The target was NrdH-redoxin from Archaea.

Target sequence: MKVRIYTTPRCPKCKILKKFLARKGIQFEELNLEDSDVAAELIMRDVFDLTTPILEIGEKLYLEDDLFNNDELNVEKLERILK

Starting antibody Fv, numbered sequentially along each chain: VH: DVQLQESGPSLVKPSQTLSLTCSVTGDSITSIGWSWIRKFPGNRLEYMGYVNRKGIAGYNPSLKSRISITRDTSKNQYYLDLNSVTTEDTATYYCANILGIYWGQGTLVTVSA VL: DIVLTQSPATLSVTPGNSVSLSCRASQSIVNHLHWYQQKSHESPRLLIKFASESMSGIPSRFSGSGSGTDFTLSINSVETEDFGMYFCQQLKKLPWTFGGGTKLEIK

A model of the two together, with the target as the first chain:
Amino acid sequence: MKVRIYTTPRCPKCKILKKFLARKGIQFEELNLEDSDVAAELIMRDVFDLTTPILEIGEKLYLEDDLFNNDELNVEKLERILK
Amino acid sequence: DVQLQESGPSLVKPSQTLSLTCSVTGDSITSIGWSWIRKFPGNRLEYMGYVNRKGIAGYNPSLKSRISITRDTSKNQYYLDLNSVTTEDTATYYCANILGIYWGQGTLVTVSA
Amino acid sequence: DIVLTQSPATLSVTPGNSVSLSCRASQSIVNHLHWYQQKSHESPRLLIKFASESMSGIPSRFSGSGSGTDFTLSINSVETEDFGMYFCQQLKKLPWTFGGGTKLEIK
């Protein structure tokens, strides 16, 4: 199962998500949205709100507002997604 | 080579629906998203909305109650319908791909009695 | 909505001189900003994507810089064909708003 996280520099929510994935022993690739090829790829995949973090599992994308309730990580949802 | 061409009426009366077509050649309209943008007199640009690869549309909230963007994949065309127009909708209307790389030539639509 | 403020509204320049056009965002848009040129009776032409990447076929005298909230389009040694309108557009969050434009005109 391929796991990617799309991040920007100075992103507190990105740090929280990465720490959660690391605690679960989940390997992931980090992609920087300052890389224009990364950003353009997401737009071409119909992602038009590029607020970070964005989580990709397999071929599914979960946007920042899927992952967080305000500033708190939605742990229940993430545990269901990762099963 | 991707090309876009707007077509439709150049004059629409107030309270009517403005309807435009964008014809796309050189790429499939299912390969990427497509946008409508308009330029008012005085050089102000407004992003109106899009239709995505799956045919799902999204709209600028300022237009949400009046705008519809649809497509016909068999004709490789997508469409703009703007309801209940006023003279303030007088503008040049452009179709473009979602990344802003390819634009149509633009079509001036005047809303006048 | 993310507001893009372009300044100056009009920029008068003698051909051969260099200019800078400013676009400021009301909140961080990272580098998700496009610069367009629009001459009279033409469609917008994408010059610079993602703040700093020149499109193929754009003269090297055009360059973009900036990130976060402050962005600049630079034109080194302005040529007569460069006169027209310049717009910035953000692609960080819908609706993908445009700036009010800068008119580049001959001094």

All structures and outcomes here came from computational prediction, and none was measured in an assay.

The heavy-chain Gly33 to Asp variant, modelled in complex with the target, was seemingly a weaker binder than the starting design. Glycine had made no steady contact, whereas aspartate placed a negative charge near target Asp46. Heavy-chain Arg53 also lost its backbone hydrogen bond to Asp46 and its packing against target Arg45 and Asp46. Repulsion between the carboxylates probably unsettled this patch. The starting design remained the parent, the best so far and the basis for the next candidate.

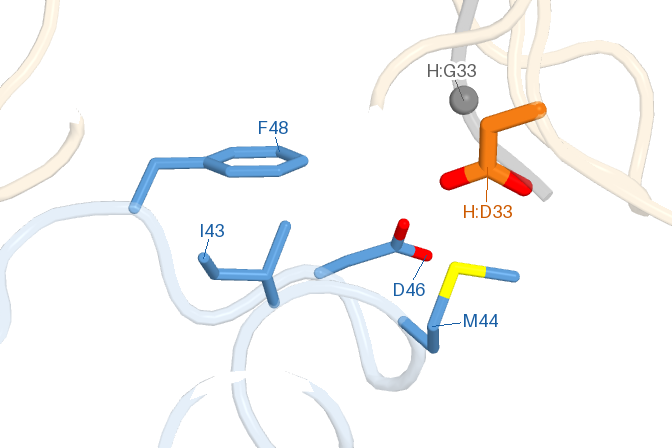
Heavy-chain Gly33 to Asp, with the old residue in gray, the new side chain in orange and target Ile43, Met44, Asp46 and Phe48 in blue. Dashes in these pictures mark polar contacts in a single prediction; the description keeps to bonds found in a majority of the models.

In terms of predicted binding, heavy-chain Tyr50 to Arg was a step backward from the parent. Arginine kept the tyrosine's contact with target Phe48 and added a salt bridge to target Asp46, but heavy-chain Arg53 lost the same contacts as before. The arginines may have competed for one carboxylate, or an aromatic ring may have suited Phe48 better.

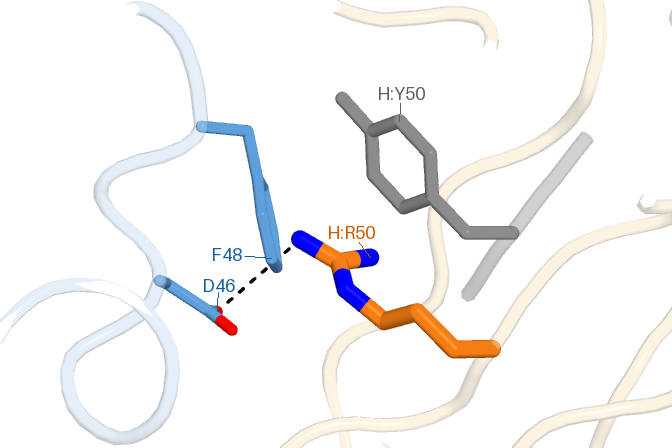
Heavy-chain Tyr50 to Arg beside target Asp46 and Phe48.

When heavy-chain Asn52 to Tyr was put into the binder, predicted affinity fell sharply. The compact asparagine had fitted against target Asp46 and Phe48. The variant could not be placed reliably on the target, so crowding by the larger ring was only a possible explanation.

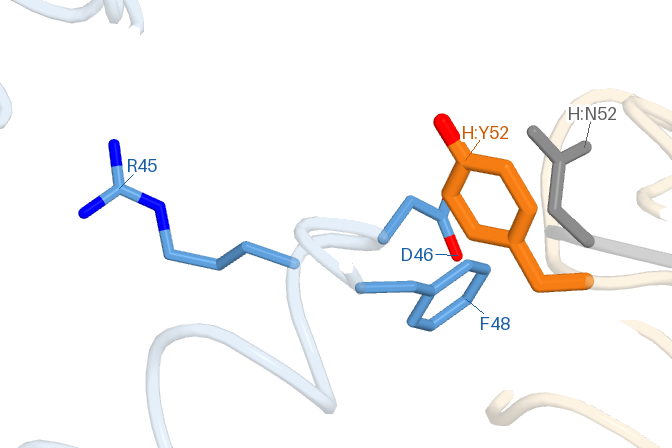
Heavy-chain Asn52 to Tyr, overlaid on the parent's pose, with target Arg45, Asp46 and Phe48.

The candidate combining heavy-chain Tyr50 to Val with light-chain Phe50 to Tyr was predicted to bind far less tightly than the parent. The original tyrosine had touched target Phe48, and the phenylalanine had covered Ser36, Ala39, Ala40 and Ile43 on a target helix. One substitution removed a ring and the other added a hydroxyl at a mostly nonpolar surface. No trustworthy complex emerged, and their effects could not be separated.

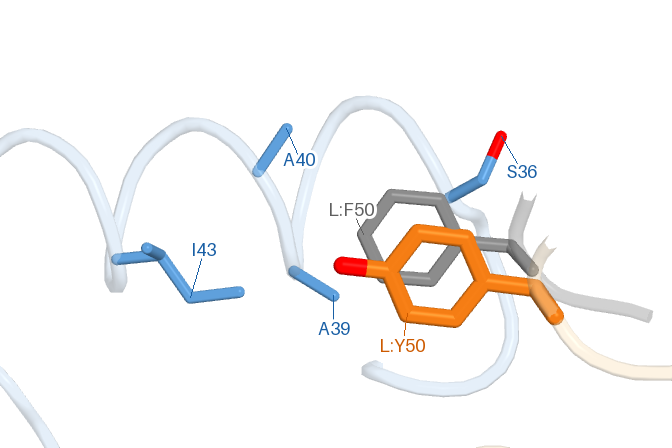
Light-chain Phe50 to Tyr with target Ser36, Ala39, Ala40 and Ile43.

Modelled with the target, the variant carrying heavy-chain Lys54 to Tyr and light-chain Leu94 to Phe seemed a weaker binder. Heavy-chain position 54 only grazed target Asp46 with either residue, while the new phenylalanine scarcely reached target Phe48, where leucine had packed. Light-chain Trp96 gained contact with target Ile43, but heavy-chain Arg53 again lost its packing and its backbone hydrogen bond to Asp46. Either substitution could have been responsible.

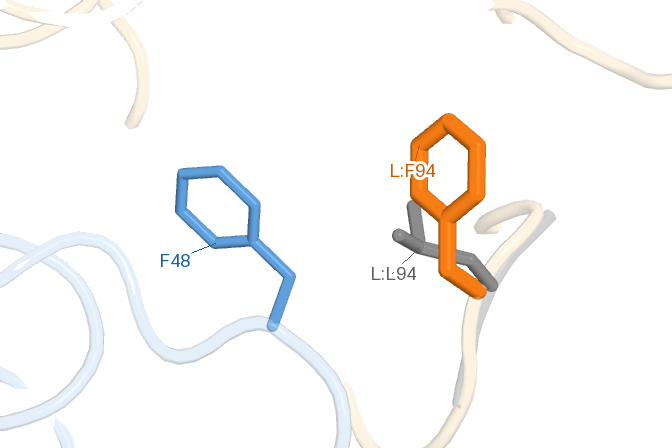
Light-chain Leu94 to Phe beside target Phe48.

For computed binding, light-chain Phe50 to Gly was a large step backward. It removed the entire side chain lying across target Ser36, Ala39, Ala40 and Ile43, and the binder's placement became uncertain. This suggested that the ring was an anchor, since small alanines leave a shallow helical surface that a broad aromatic group can cover.

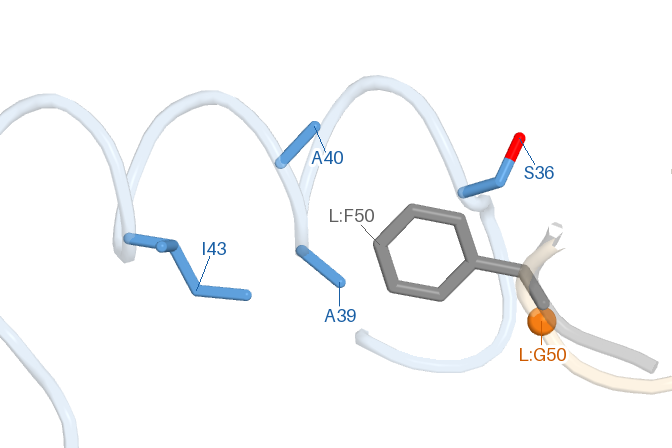
Light-chain Phe50 to Gly, overlaid on the parent's pose, with target Ser36, Ala39, Ala40 and Ile43.

With light-chain Lys93 to Trp in the binder, expected affinity dropped steeply. Lysine had only brushed target Phe48 and Asp49, and the variant gave no dependable structure of the complex. Added bulk or the loss of a positive charge near Asp49 might have mattered, but those faint contacts did not explain so large a drop.

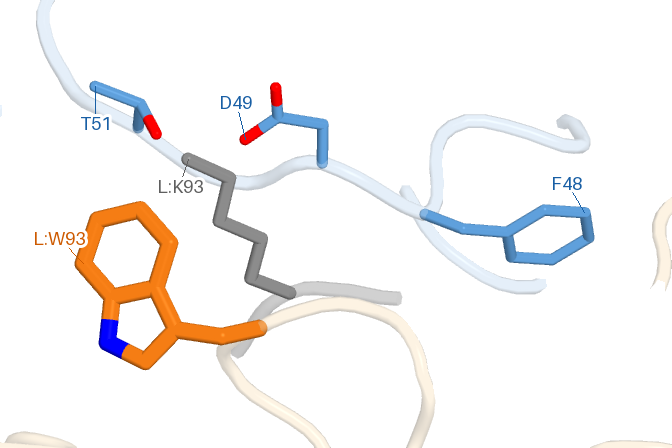
Light-chain Lys93 to Trp near target Phe48, Asp49 and Thr51.

The heavy-chain Asn52 to Phe variant was computed to bind much less tightly than the parent. Its position on the target was unresolved, as with tyrosine here. The tyrosine's hydroxyl was therefore unlikely to have been the problem, and the space beside target Asp46 and Phe48 seemed to favor a small polar residue over a ring.

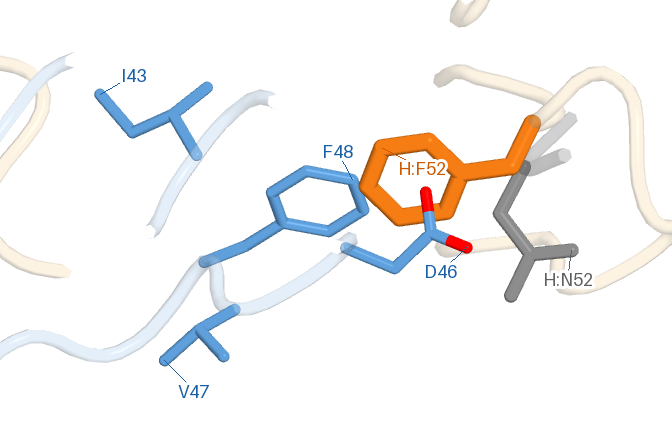
Heavy-chain Asn52 to Phe, overlaid on the parent's pose, with target Ile43, Asp46, Val47 and Phe48.

The candidate with heavy-chain Leu99 to Ile and light-chain Phe50 to Leu was, as modelled, a far weaker binder. Heavy-chain Leu99 had rested on target Ile43 and Met44, further along the helix covered by light-chain Phe50. Both replacements were hydrophobic, yet no convincing arrangement was found. Shape apparently mattered too, although neither substitution was isolated.

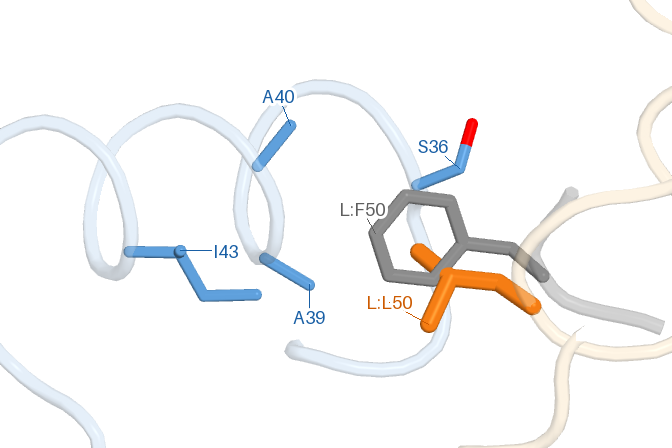
Light-chain Phe50 to Leu, overlaid on the parent's pose, with target Ser36, Ala39, Ala40 and Ile43.

In terms of predicted binding, light-chain Leu94 to Gln was an improvement over the parent. Glutamine lay against target Phe48, as leucine had. Light-chain His32 traded its hydrogen bond to the target Leu33 backbone for packing on that residue and lost contact with target Ala39, while heavy-chain Arg53 lost its hydrogen bond to the target Met44 backbone. A polar tip may have suited the target's loop, but the contacts did not clearly explain the gain. This candidate became the parent.

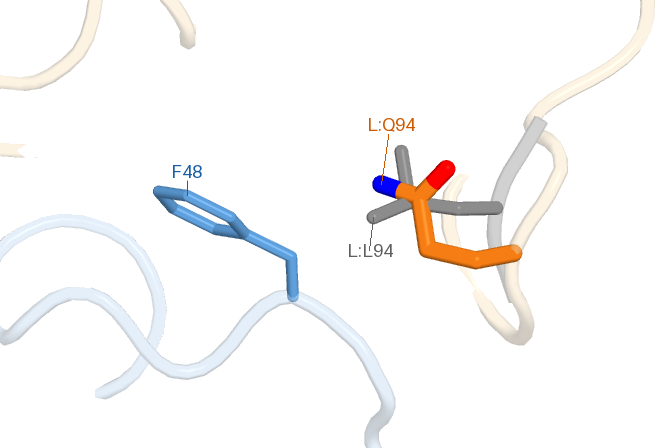
Light-chain Leu94 to Gln beside target Phe48.

When light-chain His32 to Phe was added, predicted affinity rose. Histidine had touched target Leu33 and Leu50, and phenylalanine kept both while also reaching target Ala39. Light-chain Glu53 gained packing against target Ser36. A nonpolar ring probably matched the leucine and alanine patch better than the polar imidazole did. The substitution was carried forward with light-chain Gln94.

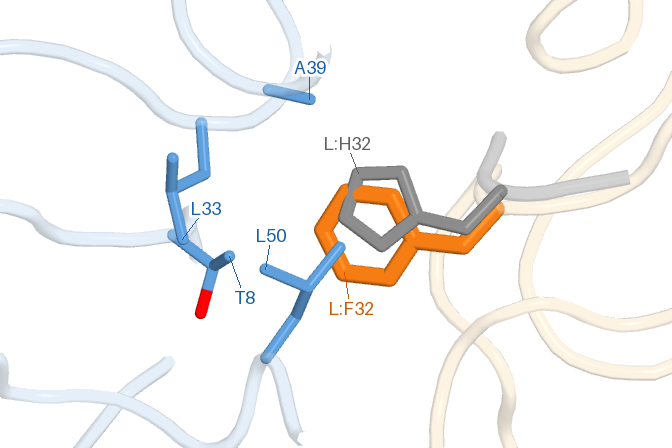
Light-chain His32 to Phe among target Thr8, Leu33, Ala39 and Leu50.

The variant with heavy-chain Arg53 to Thr and light-chain Trp96 to Phe was predicted to bind more tightly than the parent. Threonine replaced the salt bridge to target Asp46 with a hydrogen bond, keeping the backbone hydrogen bond and packing there. It gave up contact with target Arg45 and the bond to the target Met44 backbone, which had reappeared in the parent. Light-chain Phe96 still lay against target Phe48 but lacked the indole nitrogen that had bonded to its backbone.

Elsewhere, light-chain Leu91 met target Ile43 as heavy-chain Ile98 and light-chain Phe50 left it. Light-chain Lys92 gained a hydrogen bond to target Thr51, and light-chain Lys93 settled against target Asp49. The smaller side chains may have let this light-chain loop sit closer, though neither could be credited alone. Both were kept.

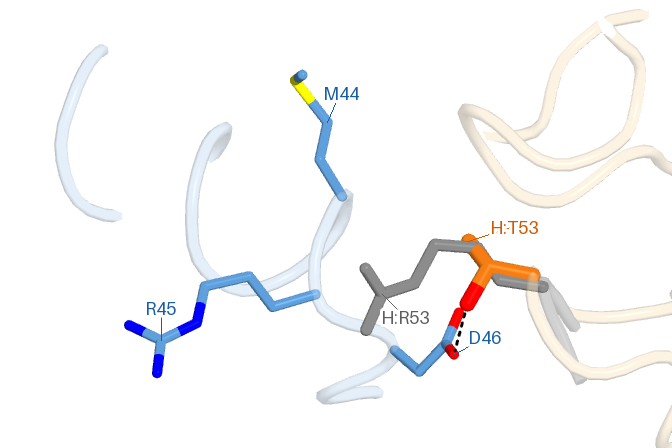
Heavy-chain Arg53 to Thr beside target Met44, Arg45 and Asp46.

Modelled in the complex, the candidate with light-chain Phe32 to Arg and light-chain Lys93 to Arg appeared a weaker binder. Light-chain Arg32 hydrogen-bonded to the target Leu33 backbone but missed target Ala39, while Arg93 preserved the contact with target Asp49. Light-chain Val30 lost target Thr8, and light-chain Lys92 lost its bond to target Thr51. Placing a charge on the hydrophobic patch was a plausible cost.

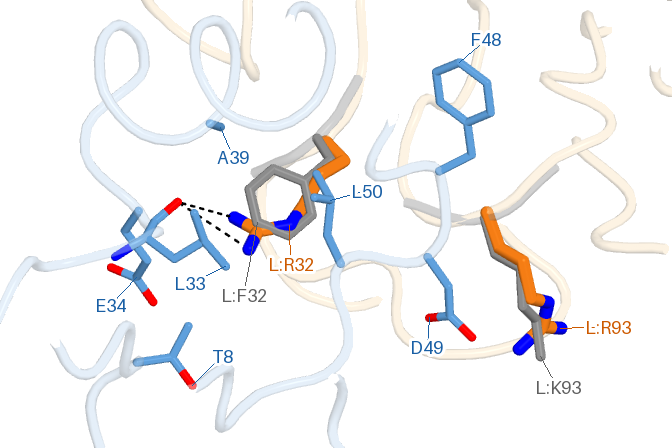
Light-chain Phe32 to Arg and Lys93 to Arg with target Thr8, Leu33, Glu34, Ala39, Phe48, Asp49 and Leu50.

For predicted binding, heavy-chain Ser31 to Lys was neither a gain nor a loss. Both residues merely skimmed target Met44, so the longer, charged side chain apparently found no partner. Light-chain Glu53 came near the like-charged target Asp37 without an evident net penalty. The parent was retained.

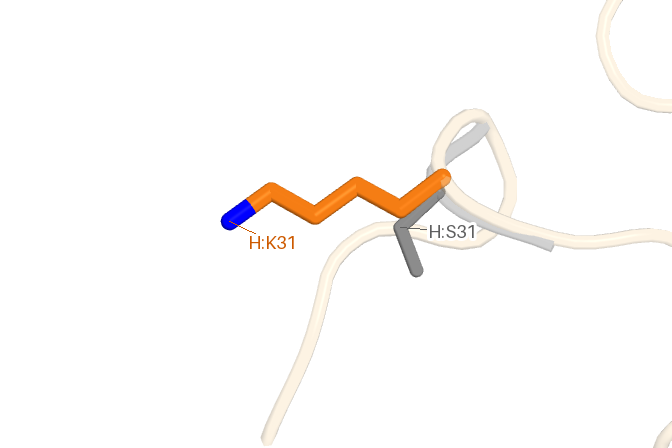
Heavy-chain Ser31 to Lys, with no target residue near enough to be drawn.

When heavy-chain Ile32 to Val and light-chain Phe96 to Val were introduced together, computed affinity fell sharply. Heavy-chain Val32 still touched target Met44, but light-chain Val96 no longer reached target Phe48. Light-chain Gln94 lost a backbone-to-backbone hydrogen bond that it made with Phe48 in the parent, and light-chain Leu91 and Lys93 lost target Ile43 and Asp49, respectively. This pattern pointed toward the missing ring, without excluding a heavy-chain contribution.

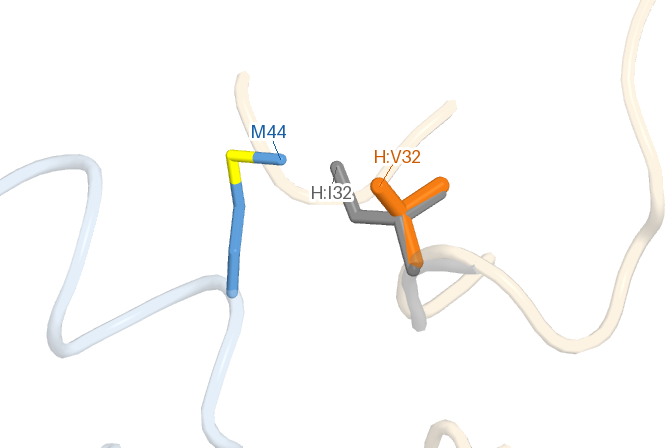
Heavy-chain Ile32 to Val beside target Met44.

The variant with light-chain Phe32 to Tyr and light-chain Phe96 to Tyr was expected to bind about as tightly as the parent. Both rings kept their packing partners. Light-chain Tyr32 added a hydrogen bond to the target Leu33 backbone, while light-chain Val30 lost contact with target Thr8. Together the hydroxyls seemed tolerated, perhaps because the aromatic packing survived, but they were not carried forward.

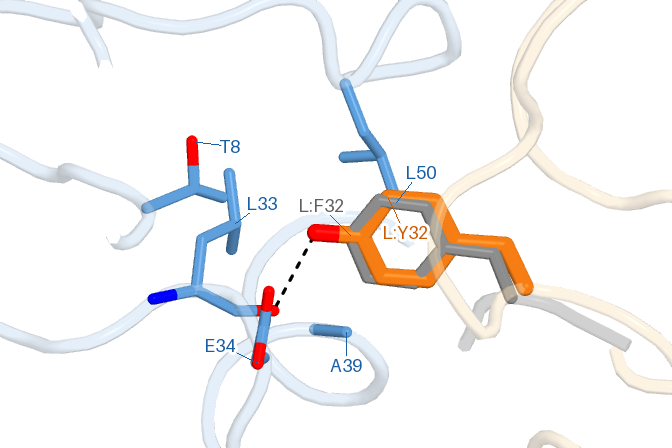
Light-chain Phe32 to Tyr among target Thr8, Leu33, Glu34, Ala39 and Leu50.

The light-chain Val30 to Thr variant, modelled with the target, was seemingly no different as a binder. Threonine, similar in shape to valine, stayed against target Glu34 but lost target Thr8. Light-chain Lys92 exchanged its hydrogen bond to target Thr51 for packing on target Leu50. The Thr8 contact appeared dispensable, and the parent stood.

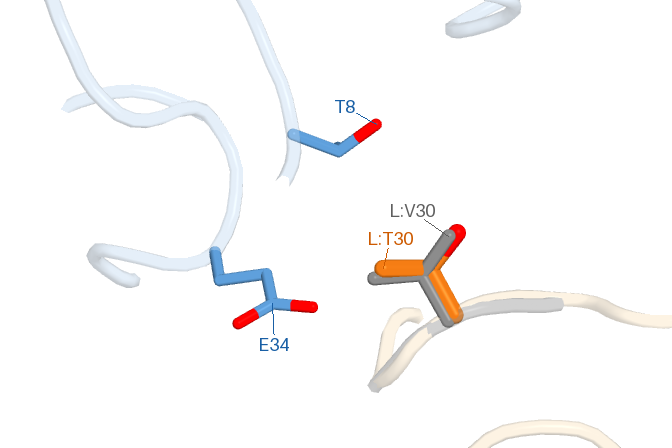
Light-chain Val30 to Thr beside target Thr8 and Glu34.

In terms of predicted binding, light-chain Lys93 to Arg alone was level with the parent and was not adopted. Arginine preserved both the positive charge and the packing against target Asp49. This implied that the earlier loss with two light-chain arginines came mainly from Phe32 to Arg.

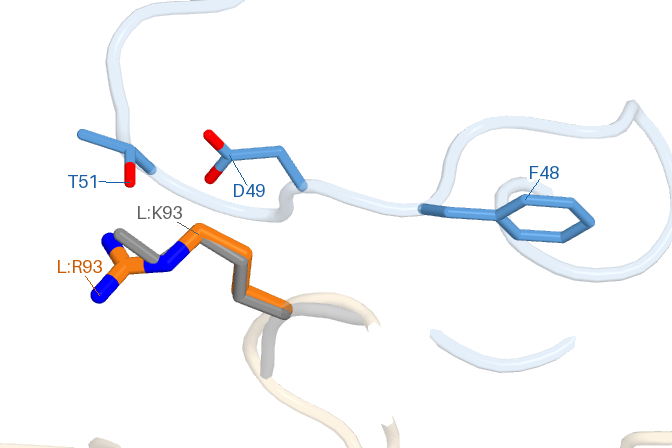
Light-chain Lys93 to Arg near target Phe48, Asp49 and Thr51.

The best design overall carried heavy-chain Arg53 to Thr and light-chain His32 to Phe, Leu94 to Gln and Trp96 to Phe. It was predicted to bind far better than the starting design, with a confidently modelled interface.

Final sequence: VH: DVQLQESGPSLVKPSQTLSLTCSVTGDSITSIGWSWIRKFPGNRLEYMGYVNTKGIAGYNPSLKSRISITRDTSKNQYYLDLNSVTTEDTATYYCANILGIYWGQGTLVTVSA VL: DIVLTQSPATLSVTPGNSVSLSCRASQSIVNFLHWYQQKSHESPRLLIKFASESMSGIPSRFSGSGSGTDFTLSINSVETEDFGMYFCQQLKKQPFTFGGGTKLEIK

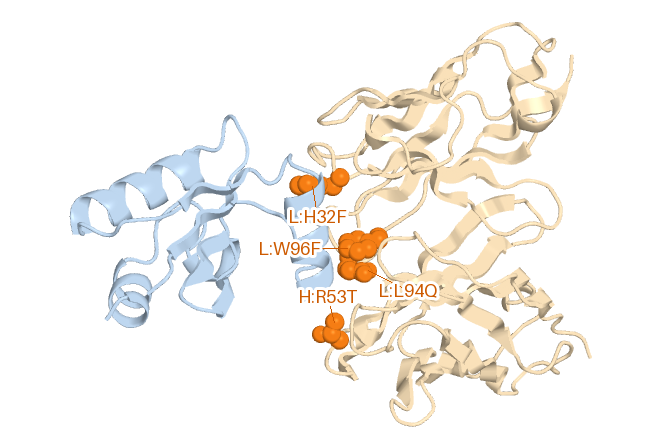
The whole final complex, with the target in pale blue, the binder in pale orange and side chains that differ from the start as orange spheres.

The predictions favored a binder that covered the target's helix and the following loop with well-fitted, mostly nonpolar side chains. On the helix side, this meant phenylalanine at light-chain 50 over target Ser36, Ala39 and Ala40, and phenylalanine or tyrosine at light-chain 32 against target Leu33, Ala39 and Leu50. Heavy-chain Ile32 and Leu99 and light-chain Leu91 supplied aliphatic packing around target Ile43 and Met44. In the loop, target Phe48 was best surrounded by rings at heavy-chain 50 and light-chain 96, together with heavy-chain Ile98 and light-chain Gln94. Target Asp46 suited compact polar partners, heavy-chain Asn52 and Thr53. Target Asp49 accepted lysine or arginine at light-chain 93, while light-chain Lys92 hydrogen-bonded to target Leu50 and Thr51.

The predictions disfavored an acid near target Asp46, bulky rings at heavy-chain 52 or light-chain 93, arginine at heavy-chain 50, and removal of the light-chain Phe50 ring. Arginine at light-chain 32 and a small residue at light-chain 96 were probably costly too. An added salt bridge or hydrogen bond brought no predicted gain where it displaced good packing.